Antibody variants against a YwbE family protein

A methionine stands out on one strand of the target, a YwbE family protein, offering a hydrophobic foothold in a site rich in lysine and arginine. The binder is an antibody Fv. All structures here are computed, and each change in binding reflects how a prediction model rates that variant's interface, with nothing measured.

Target sequence: MSLSRDGTRREDIQPGAHVLIVLKKDQRTGKTTEGFVKDILTRSPRHSRGIKVRLTTMAVGRVQKILPSHPGGSPKAPQPDRGQDST

Starting Fv: VH: QVQLVQSGAEVKKPGASVKVSCKGSGYTFTDYFMHWVRQAPGQRLEWIGEIDPEYDFIKYNQKFKGRVTLTVDISASTAYMELSSLRSEDTAVYYCARNDQLPDGIVLLIWGQGTLVTVSS VL: DVVMTQSPLSLPVTPGEPASISCRSSQSLLGSNGNNFLNWYLQKPGQSPQLLIYGASTRESGVPDRFSGSGSGTDFTLKISRVEAEDVGVYYCMQSSQLPFTFGQGTKVEIK

Binder residues are marked heavy or light and numbered sequentially along each chain; all others belong to the target. Each variant is made from, and compared with, the template, meaning the best design so far.

1. What does heavy Q101L do in CDR-H3? It underperforms the template in silico by a wide margin. The glutamine rests against target A59, whereas the leucine variant has no dependable pose. Leucine is similar in size, so the polar amide may be what matters.

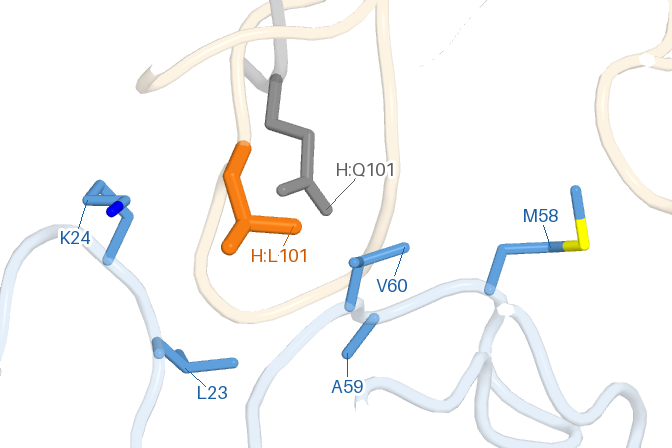
Heavy Q101L is shown near target M58, A59 and V60, with the old side chain gray, the new one orange and target residues blue. Here and below, any dashes link polar atoms that lie close in one sampled model; a bond that most other predictions lack is treated as absent in the text.

2. How does heavy F33Y fare in CDR-H1? This variant underperforms in silico. The phenylalanine lies against target L41 and V60, a nonpolar patch that may have little room for an added hydroxyl. The variant's placement is too uncertain to confirm this.

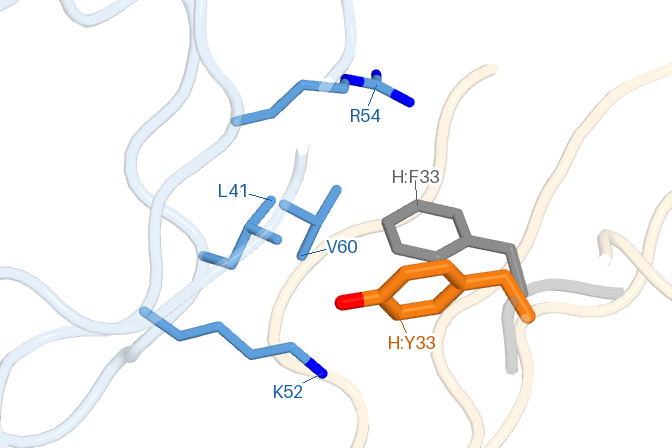
Heavy F33Y is overlaid on the template's pose beside target L41, K52, R54 and V60.

3. What follows from heavy I58L in CDR-H2? In silico, it underperforms the template. The isoleucine only grazes target T87, and the leucine variant cannot be placed reliably. The contacts do not explain the loss.

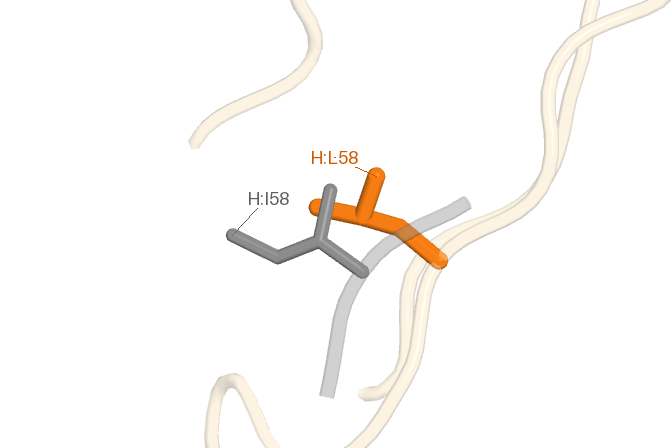
Heavy I58L is shown with no target residue near enough to draw.

4. What happens with heavy E54Y + heavy Q101V + light S97T? Together they underperform severely in silico. In the template, heavy E54 forms salt bridges with target K52 and R62, heavy Q101 meets A59, and light S97 brushes M58. No clear pose replaces this arrangement. Losing the acid is a plausible cause, but its effect is not isolated.

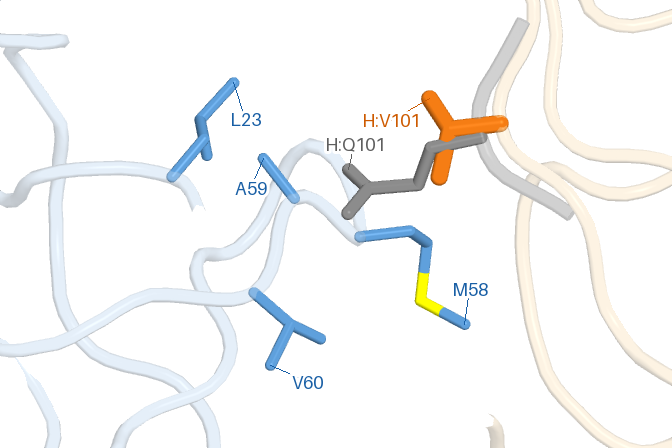
Heavy Q101V is overlaid on the template's pose near target L23, M58, A59 and V60.

5. How does heavy D31W + heavy E54D + light S97M compare? It greatly underperforms in silico, and its geometry is uncertain. Tryptophan removes the charge that pairs heavy D31 with target K24, while aspartate at heavy 54 keeps its charge but has less reach toward K52 and R62. Methionine adds bulk where light S97 skims M58. Any of these could contribute.

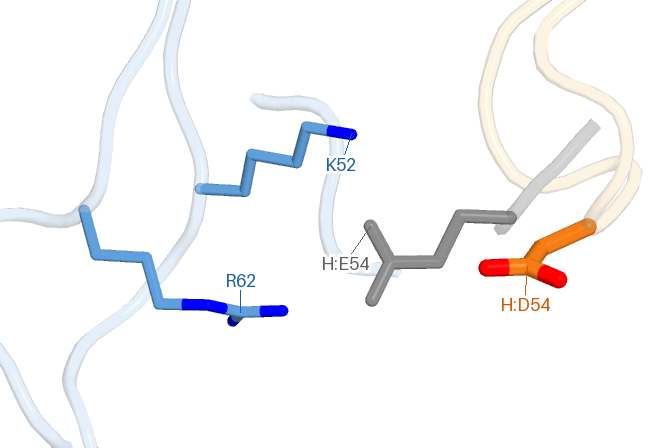
Heavy E54D is overlaid on the template's pose beside target K52 and R62.

6. What comes of heavy K59Y + light S96A + light Q98Y? The combination underperforms sharply in silico. Heavy K59 forms a salt bridge with target D39, which tyrosine cannot reproduce. In CDR-L3, light S96 hardly reaches M58 and light Q98 has no lasting partner. Without a trustworthy new pose, the lost charge cannot be separated from possible changes in loop shape.

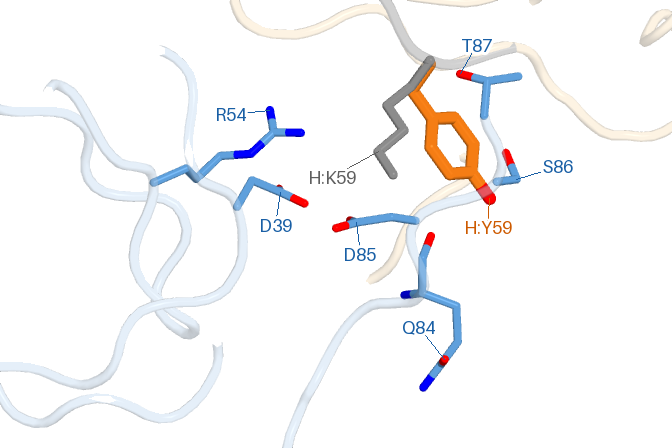
Heavy K59Y is overlaid on the template's pose near target D39, R54, D85 and T87.

7. What is the effect of light G31Q in CDR-L1? It outperforms the template in silico. Glycine makes no steady contact here, but glutamine reaches target T57 and packs against it, probably extending the interface onto that loop. The mutation is carried forward.

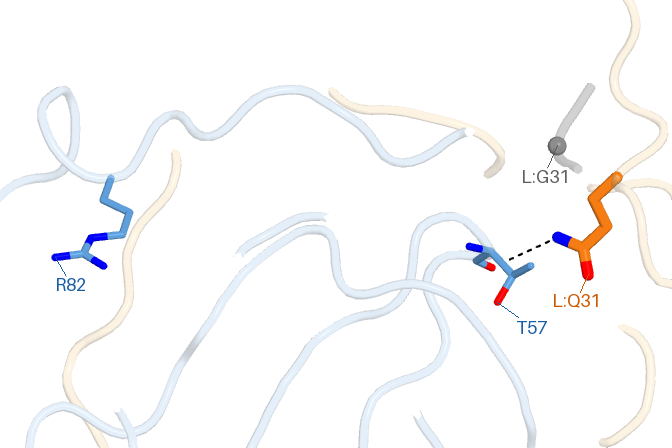
Light G31Q is shown with target T57 and R82.

8. Where does heavy Y55D, in CDR-H2, rank? In silico it outperforms the template, and it is kept. The tyrosine lies against target L41, T42 and K52, with hydrogen bonds to T42 and R62 and a backbone hydrogen bond to R43. Aspartate retains the T42 contacts and forms a salt bridge with R62, while heavy E54 gains one with R49. Heavy D56 loses its backbone bond to R43, and heavy F57 and K59 let go of D39. Negative charge in this basic patch appears to outweigh those losses.

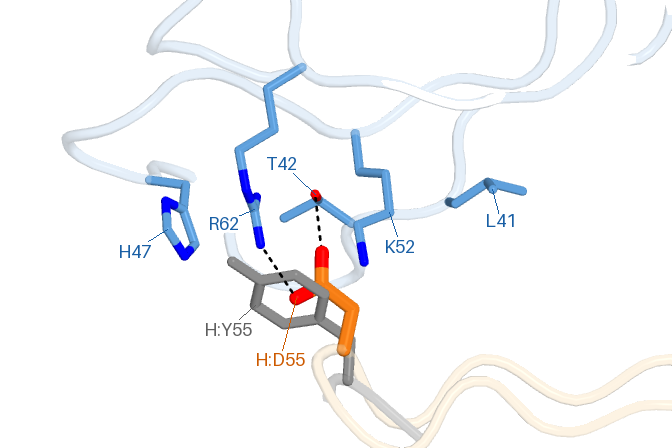
Heavy Y55D is shown in the variant's pose among target L41, T42, H47, K52 and R62.

9. What does light S32T + light S97K + light L99S bring? This set underperforms in silico, and the pose shifts. Light K97 gains a backbone hydrogen bond with target K38, and heavy D55 settles against K52. However, light S99 lacks the leucine's packing on M58, and light T32 loses a faint touch on T57. Heavy F33 also leaves V60, and heavy Q101 leaves A59. The lost packing may cost more than the new contacts return.

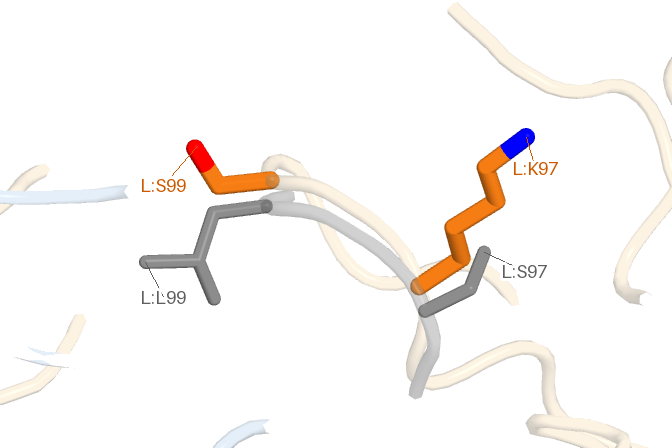
Light S97K + light L99S is shown in the variant's pose, with no target residue close enough to draw.

10. How does heavy K59Q + heavy Q101F + light Q98I turn out? It underperforms heavily in silico and yields no reliable pose. In the template, heavy K59 and light Q98 make only glancing contacts, but heavy Q101 packs against target A59 and V60 and hydrogen-bonds to the V60 backbone. A phenylalanine side chain cannot form such a bond. That fits the result for leucine, although the other mutations may share the blame.

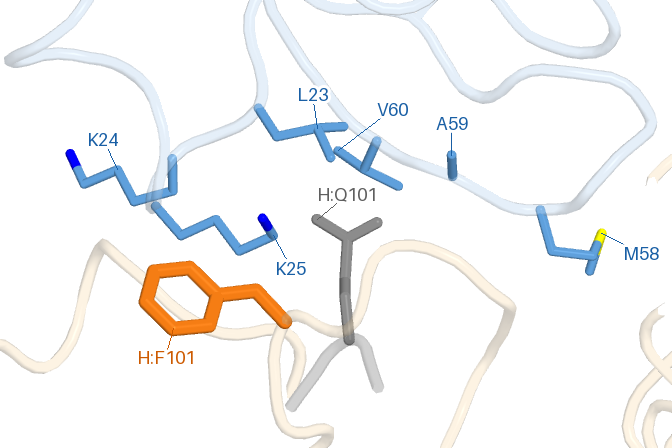
Heavy Q101F is shown near target L23, K24, A59 and V60.

11. What about heavy E54Q + heavy K59L + light S96Y? By a large margin, it underperforms in silico. Heavy E54 now pairs with target K24, R49, K52 and R62, and a neutral glutamine would forfeit those salt bridges. Heavy K59 only skirts D85 and T87, as light S96 does M58. Charge loss is a likely factor, though the variant's own contacts are unresolved and a large ring in CDR-L3 could also interfere.

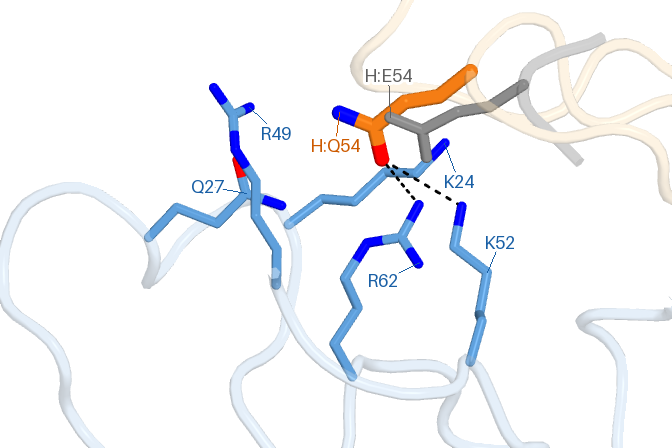
Heavy E54Q is shown among target K24, Q27, R49, K52 and R62.

12. What does heavy D52Y change in CDR-H2? This single mutation underperforms drastically in silico. The aspartate forms a salt bridge with target K52, and with tyrosine no convincing pose emerges. Lost charge, added bulk or both could be responsible.

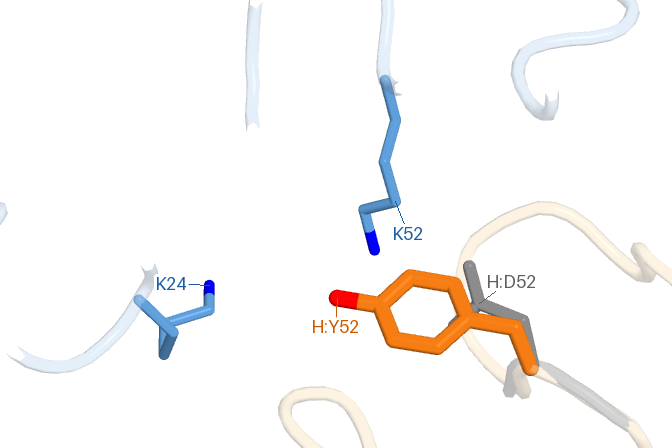
Heavy D52Y is overlaid on the template's pose beside target K24 and K52.

13. How does the design respond to heavy D55R? In silico, it underperforms by a long way. The aspartate hydrogen-bonds to target T42 and pairs with R62. Arginine would bring a long, positive side chain near R62 and K52, so repulsion or crowding may explain why the variant has no well-defined pose.

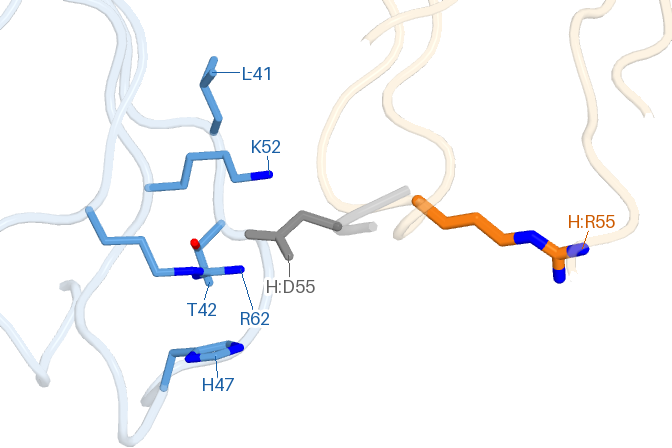
Heavy D55R is overlaid on the template's pose near target T42, K52 and R62.

14. What results from light Q31N + light N33S + light L99R? The variant strongly underperforms in silico, leaving its placement in doubt. In this template, light Q31 just brushes target T56 and T57, light N33 grazes T57, and light L99 sits against M58. A charge may suit that methionine poorly, although the CDR-L1 mutations could matter too.

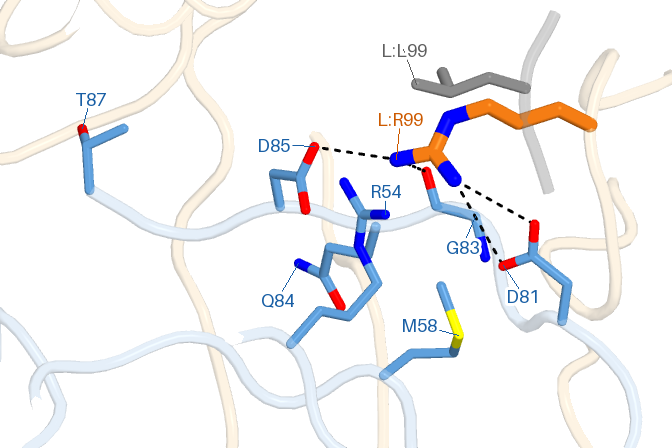
Light L99R is shown near target R54, M58, D81 and D85.

15. How does heavy D56G + heavy F57Y + light F37Y perform? It outperforms the template in silico and replaces it. Light F37 in CDR-L1 scarcely meets target T57 and M58, whereas tyrosine packs against both and hydrogen-bonds to the T57 backbone. Heavy Y57 keeps the ring contact with L41, and heavy G56 gives up only a faint touch on R43. Target K24 trades heavy D31 for a backbone hydrogen bond with heavy T30, a salt bridge with heavy D52 and packing with heavy F33, which leaves L41. Light Y37 offers an appealing explanation, but no mutation here is tested alone.

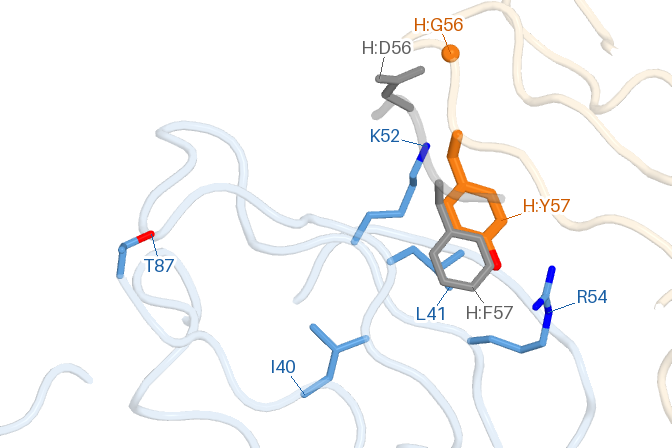
Heavy F57Y + heavy D56G is shown near target I40, L41, K52 and R54.

The best design overall carries light G31Q + heavy Y55D + heavy D56G + heavy F57Y + light F37Y. It far outperforms the start in silico, and its interface is predicted with moderate confidence.

Final Fv: VH: QVQLVQSGAEVKKPGASVKVSCKGSGYTFTDYFMHWVRQAPGQRLEWIGEIDPEDGYIKYNQKFKGRVTLTVDISASTAYMELSSLRSEDTAVYYCARNDQLPDGIVLLIWGQGTLVTVSS VL: DVVMTQSPLSLPVTPGEPASISCRSSQSLLQSNGNNYLNWYLQKPGQSPQLLIYGASTRESGVPDRFSGSGSGTDFTLKISRVEAEDVGVYYCMQSSQLPFTFGQGTKVEIK

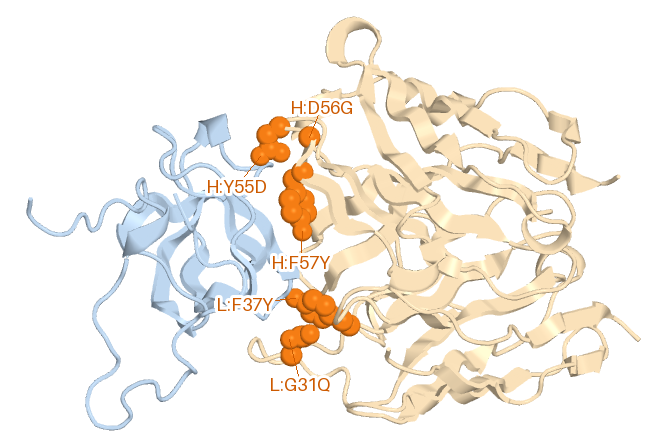
The whole final complex is shown with the target pale blue, the binder pale orange and side chains that differ from the start as orange spheres.

What does this target want from a binder? The predictions favor an acidic CDR-H2 facing its basic residues: heavy E50 at target R54, heavy D52 at K24 and K52, heavy E54 among K24, R49, K52 and R62, and heavy D55 at K52 and R62. From CDR-H1, heavy D31 adds a salt bridge with R28.

They also favor nonpolar packing around target M58, supplied by heavy I106, light L99 and light Y37, with the tyrosine also bonding to the T57 backbone. Glutamine is preferred to glycine at light 31, near T57, and to leucine at heavy 101, beside A59. Aromatic rings cover V60 and L41, with phenylalanine preferred at heavy 33 and tyrosine accommodated at heavy 57.

The predictions argue against a bulky neutral residue at heavy 52, a positive charge at heavy 55, a hydrophobic replacement at heavy 101, and even the modest changes heavy F33Y and heavy I58L. Replacing heavy E54 or light L99 also looks unfavorable, though that evidence comes only from combined mutations.